The target is the HTH-type transcriptional regulator SrpR from Pseudomonas.

Target sequence: MARKTAQEAAKTRQKIISASLSAFSRDGVANVTLEQIAGLAGVTRGAIYWHFKNKQDLLKTILDEQQHPLEQPIPTCLRFSARWLRLRQALIETASRKDSGMLCESMLHKRELNGNCEPVPMRLHRFRSNLATLLQDLLNRAVARGELGAQINIPVFCELIQHCITGALIECLQSTEDCQRKLSTVLDTLLHLLTNPPAHLCHQSKP

Starting nanobody, numbered sequentially along the chain: DVQLVESGGGLVQPGGSLRLSCAASESIDKYNAMAWYRQGPGEQRELVAVIFSSGTTRYADSVKGRFTISRDNAKNMVYLLMSNLRPEDTAVYYCNRLFGGPWGQGTQVTVSS

Folding the sequences together gives this model.
Amino acid sequence: MARKTAQEAAKTRQKIISASLSAFSRDGVANVTLEQIAGLAGVTRGAIYWHFKNKQDLLKTILDEQQHPLEQPIPTCLRFSARWLRLRQALIETASRKDSGMLCESMLHKRELNGNCEPVPMRLHRFRSNLATLLQDLLNRAVARGELGAQINIPVFCELIQHCITGALIECLQSTEDCQRKLSTVLDTLLHLLTNPPAHLCHQSKP
Amino acid sequence: DVQLVESGGGLVQPGGSLRLSCAASESIDKYNAMAWYRQGPGEQRELVAVIFSSGTTRYADSVKGRFTISRDNAKNMVYLLMSNLRPEDTAVYYCNRLFGGPWGQGTQVTVSS
């Protein structure tokens, strides 16, 4: 495909995705057809089917492009306090999404309906992996730069932060109410522990 | 914080029907999805049916066409209408929000010839 044609196709694709997000959030995934989305996006039926095989293909694309903001790089030149603030802002934005109902519907994988219950939704596994990698890098750099105390037990803190954030996000996914305040409290408490670590969160402590 | 009490189970012959009820202690409007789960003898708990706040429903393949989940937000009730029951439907049935939470005692459904 020529470079100009690829740019035009990408613009059309984005119009479809934007219209889909709006329609799914307003009317629910089951109540919206590809034909309705085509009308909302200002594209033909042929154009929408050229980009997306079916509604599930479109939904998968929306989920992939609703990547967690943490997949955007946080500049490593920033000091720890600024990097933590960027992380905090990204997580609050995720928790404050007004389309939580659409996210809840989209987070239920077909395999979960035909298999055993998982303690963490299958579609959150990639997020948890990315968060674990980001936390390891964030904390290791902060200690190496003297921004956090060398005594902190980084693996223990990474696990603690991971569990707290994952649990808070699952509660946000389950609730129709905004959970921004709860997540803010969790994140601020975690920062306090990182900067004022009790002995059992330091290398000198053995359970 | 919601308490969920399941009821309506019992002994039934194959091909029979039962309606399970789930009473919630607070408004189920607070949750994006409510679900029925079941756990058979010696098995792990499995998701059976889901109803979303949009009204959309989803079912495990093993129960599709035989089970219907519904809810009454005004009464804070969730229901599971089970028809054409089979011996493999024998399980303790649980109600919860989608993606889980504290579990109640459940209600026993036994399908035997």

All structures and binding effects described here are computed predictions, and none has been measured.

Trial 1. What happens when K30D and N32F are made together in CDR1?

Prediction: The pair is expected to reduce affinity greatly, leaving no reliable pose. In the parent sequence, Lys30 lies against target Glu177, while Asn32 hydrogen-bonds to target Ser100, Leu173 and Ser175. Aspartate may repel the glutamate, and phenylalanine lacks a polar side chain, but the two effects cannot be separated.

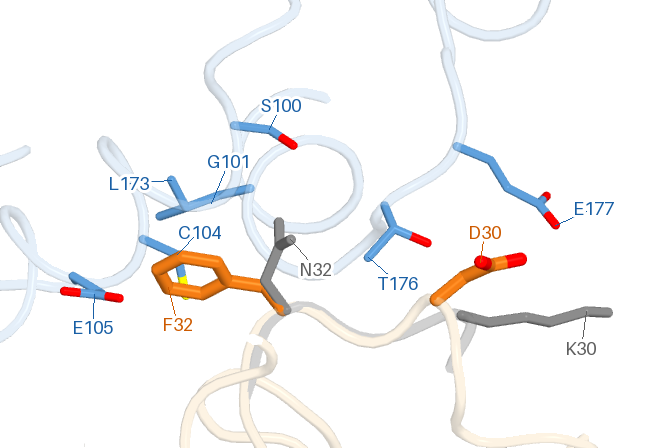
Superposed view of K30D and N32F near target Ser100, Leu173 and Glu177, with old side chains gray, new ones orange and target residues blue. Throughout, dashed lines are the polar contacts of just the one model drawn; the text follows the consensus of the predictions, so the two can differ.

Trial 2. How does F99L in CDR3 affect binding?

Prediction: It is predicted to diminish binding sharply. Binder Phe99 rests on a hydrophobic patch of target Met107, Leu108, Pro121 and Leu173. Leucine may cover too little of it, although the variant's placement is too uncertain to tell.

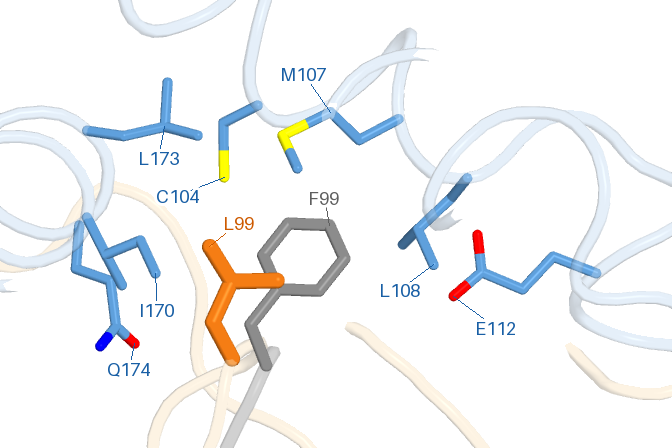
F99L beside target Met107, Leu108 and Leu173.

Trial 3. What is the effect of combining D29N and N32H in CDR1?

Prediction: These edits are expected to reduce affinity. Binder residue 29 keeps its backbone hydrogen bond to target Thr176. His32 still bonds to the target's Ser100 side chain but loses asparagine's bonds to the Ser100 and Leu173 backbone, a plausible though unisolated cause.

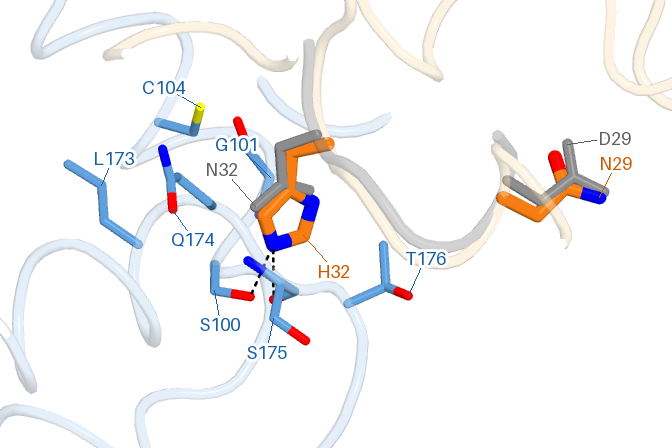
D29N and N32H with target Ser100, Leu173 and Thr176.

Trial 4. How does F99I fare in CDR3?

Prediction: Isoleucine is predicted to diminish binding severely, and no dependable complex emerges. Like leucine, it removes the binder's ring from target Met107 and Pro121, suggesting that hydrophobicity alone is insufficient here.

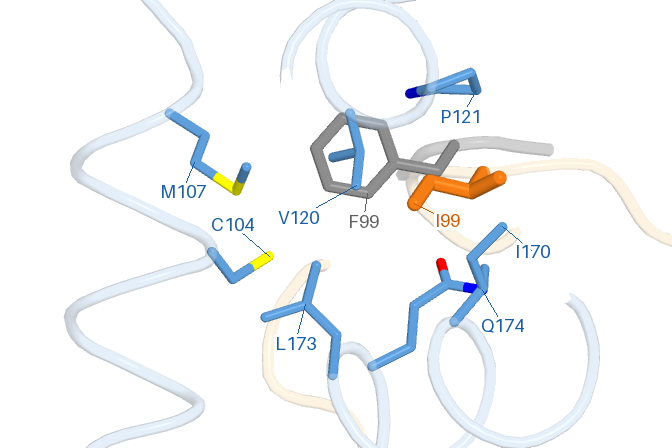
F99I near target Met107, Val120 and Pro121.

Trial 5. What do S54Y and T56S do in CDR2?

Prediction: Together they are expected to enhance affinity, and this variant becomes the parent sequence. Binder Ser54 offered only a hydrogen bond to target Glu105. Tyr54 also makes that bond, adds a backbone bond with target Val29, and nestles among Phe24, Val29, Leu59, Gly101 and Met102. Binder residue 56 trades contact with target Ala30 for another bond to Glu105. The added burial and polar pairing probably outweigh some lost packing on target Leu108, though both edits may contribute.

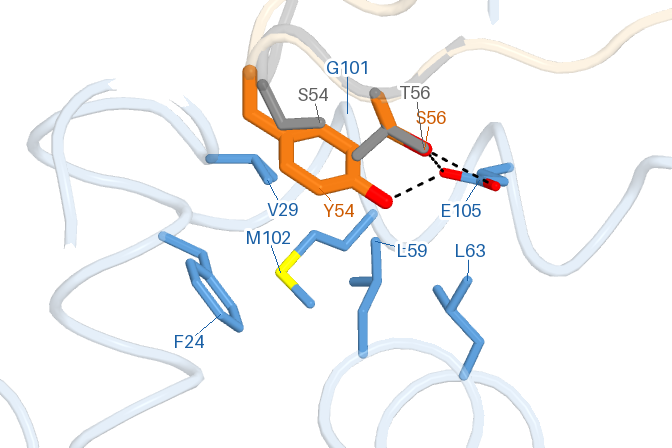
Superposed view of S54Y and T56S with target Phe24, Val29, Leu59 and Glu105.

Trial 6. What follows from K30S in CDR1 with S56A in CDR2?

Prediction: A large loss is expected, reducing affinity and leaving the pose uncertain. The binder gives up both the lysine beside target Glu177 and the hydroxyl that bonds to target Glu105. Either could matter.

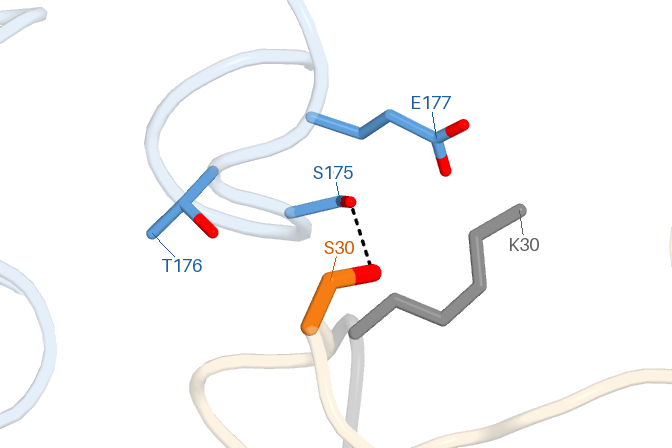
K30S next to target Ser175, Thr176 and Glu177.

Trial 7. How does Y54T in CDR2 change binding?

Prediction: This edit is predicted to diminish binding greatly. Binder Thr54 still hydrogen-bonds to target Glu105 and touches Val29 and Gly101, but no longer reaches Phe24, Leu59 or Met102. Filling that hydrophobic pocket therefore appears to be much of tyrosine's value.

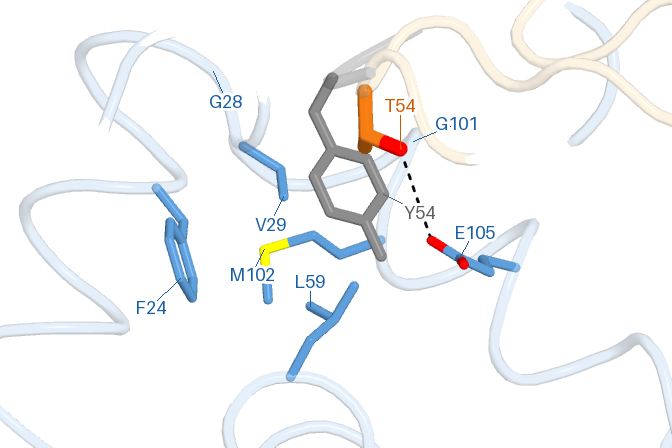
Y54T among target Phe24, Val29, Leu59, Met102 and Glu105.

Trial 8. What results from pairing N32R in CDR1 with F99Q in CDR3?

Prediction: Affinity is expected to stay about the same, and the parent sequence is retained. Binder Arg32 keeps hydrogen bonds to target Ser100 and Leu173 and reaches the backbone of Ala95 and Cys172. Gln99 gives up packing on target Met107, Leu108 and Pro121, while binder Arg97 gains a salt bridge to target Glu171. The new polar contacts may offset the missing ring.

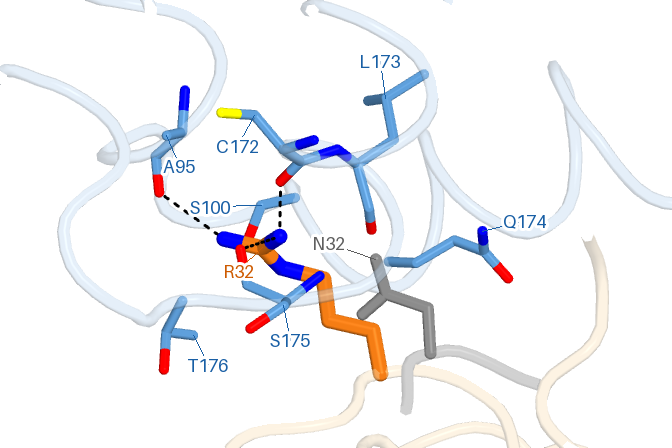
N32R with target Ala95, Ser100, Cys172 and Leu173.

Trial 9. What does L98F do in CDR3?

Prediction: It is expected to reduce affinity. Binder Phe98 keeps the backbone bond to target Gln174 and adds packing on Cys104 and Leu108, but neighboring Phe99 loses its own bond to Gln174. The bulkier residue may shift the loop, so extra contact need not help.

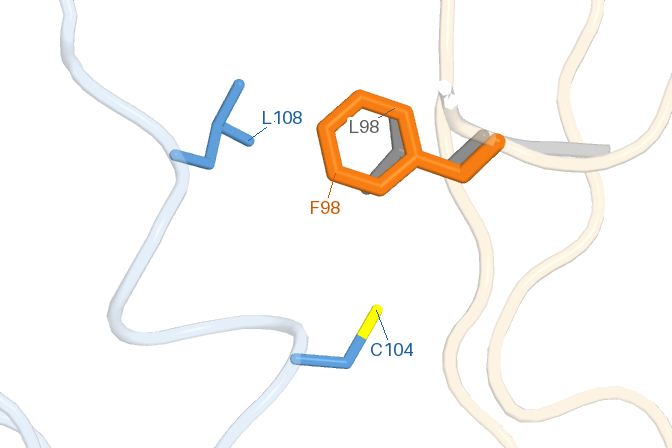
L98F beside target Cys104 and Leu108.

Trial 10. How do N32S in CDR1 and Y54L in CDR2 act together?

Prediction: They are predicted to diminish binding strongly, with no trustworthy pose. Serine may be too short for binder Asn32's hydrogen-bond network, and leucine lacks Tyr54's ring and hydroxyl. Their individual costs are unknown.

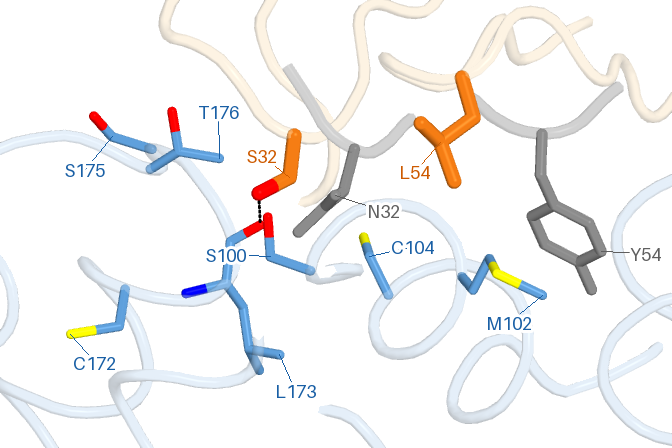
N32S and Y54L near target Ser100, Met102 and Leu173.

Trial 11. What is the effect of F99W in CDR3?

Prediction: Tryptophan is predicted to boost binding, and the edit joins the parent sequence. Binder Trp99 preserves phenylalanine's contacts with target Met107, Leu108, Pro121 and Gln174, extends to Cys104, Pro119 and Val120, and hydrogen-bonds to Glu112. A broad ring bearing an NH donor seems well matched to this hydrophobic patch with its acidic edge.

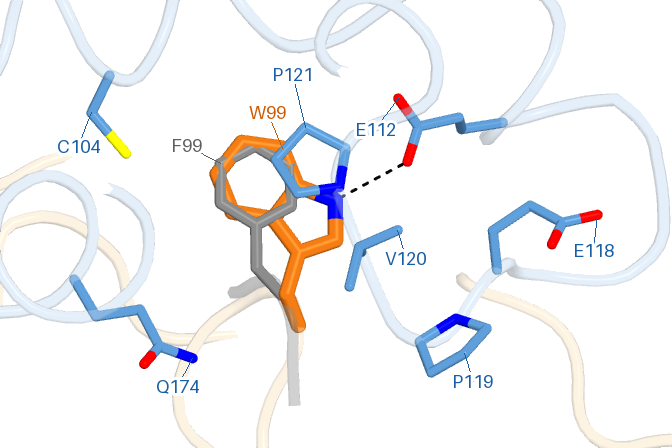
F99W with target Cys104, Glu112, Pro119, Val120 and Pro121.

Trial 12. How does G55V fare in CDR2?

Prediction: Valine is expected to reduce affinity. Binder Gly55 only grazes target Val29, and Val55 makes no lasting contact, while adjacent Tyr54 loses touch with target Leu59. The loop may need glycine's flexibility to seat the tyrosine.

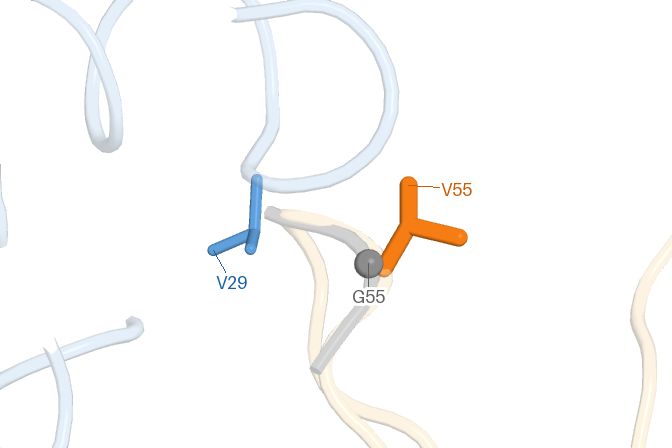
G55V near target Val29.

Trial 13. What happens with S53L in CDR2?

Prediction: The edit is predicted to diminish binding drastically, and the complex cannot be modelled reliably. Binder Ser53 just brushes target Gly101, so lost contacts explain little. Leucine may crowd the site or distort the loop.

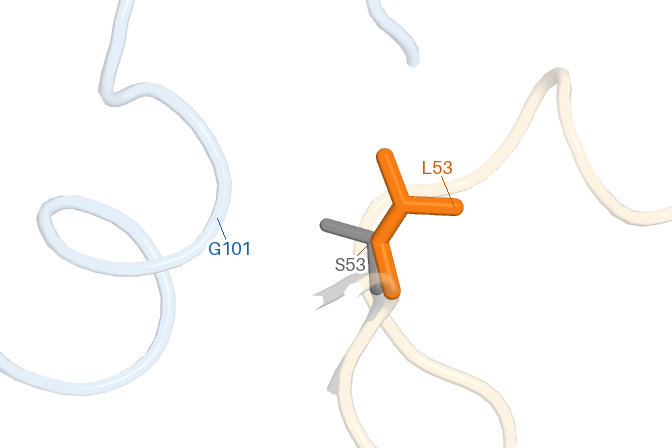
Superposed view of S53L and target Gly101.

Trial 14. What does N32Y do in CDR1?

Prediction: It is expected to reduce affinity greatly. Binder Tyr32 touches more residues and keeps the backbone bond with target Gln174, but loses asparagine's hydrogen bonds to Ser100, Gly101, Cys172 and Leu173. Packing apparently cannot replace that polar network.

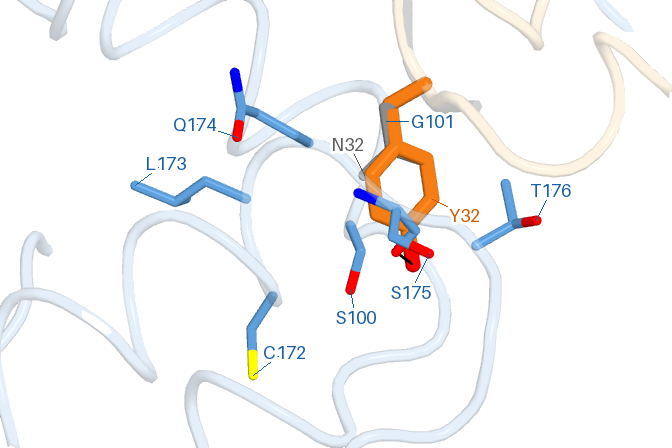
N32Y among target Ser100, Gly101, Cys172, Leu173 and Gln174.

Trial 15. How does V50S in CDR2 affect binding?

Prediction: Serine is predicted to diminish binding steeply, leaving the pose in doubt. Binder Val50 makes only glancing contact with target Leu108 and Leu113, hardly enough to explain this. It may instead support surrounding binder side chains.

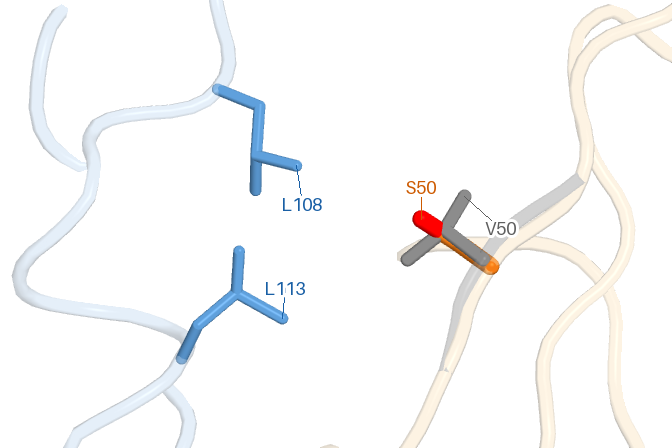
Superposed view of V50S with target Leu108 and Leu113.

Trial 16. What follows from Y59T in CDR2?

Prediction: Affinity is expected to remain essentially unchanged, so the parent sequence stays. Either side chain only skims target Leu113. Binder Ala60 gains contact with Leu113 while Asp61 loses a backbone bond to target Asn114, perhaps an even exchange.

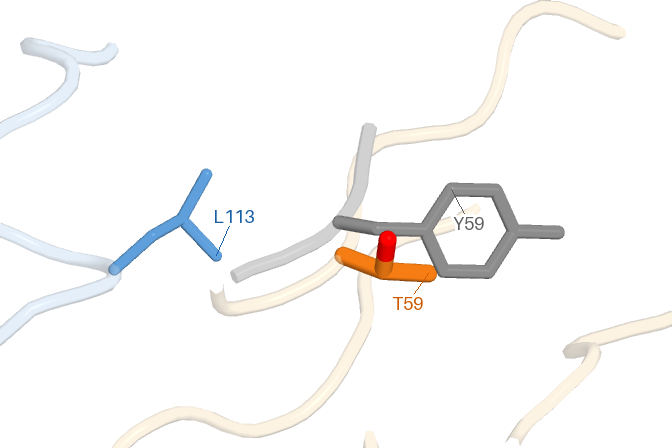
Y59T beside target Leu113.

The best design carries S54Y, T56S and F99W. It has a confidently modelled interface and is expected to enhance affinity greatly over the starting nanobody.

Final sequence: DVQLVESGGGLVQPGGSLRLSCAASESIDKYNAMAWYRQGPGEQRELVAVIFSYGSTRYADSVKGRFTISRDNAKNMVYLLMSNLRPEDTAVYYCNRLWGGPWGQGTQVTVSS

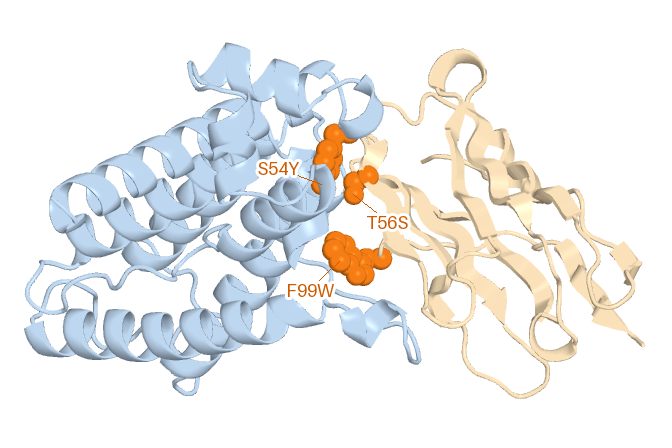
The whole final complex, with the target pale blue, the binder pale orange and side chains differing from the start as orange spheres.

For SrpR, the predictions favor two large aromatic side chains and a polar anchor on the binder. Tyr54 fills the pocket at target Phe24, Val29, Leu59 and Met102, while Trp99 covers the patch around Met107, Leu108 and Pro121 and bonds to Glu112. Binder position 32 needs well-placed hydrogen bonds to target Ser100 and the backbone around Leu173. Asparagine supplies them, and arginine is tolerated when paired with Gln99. Binder Ser56 and Lys30 complement target Glu105 and Glu177, though neither is tested alone.

The predictions also favor keeping binder Val50, Ser53, Gly55 and Leu98, whereas position 59 accepts threonine. They disfavor rings at 32, threonine in place of Tyr54, leucine or isoleucine at 99, and added bulk beside the two aromatic residues.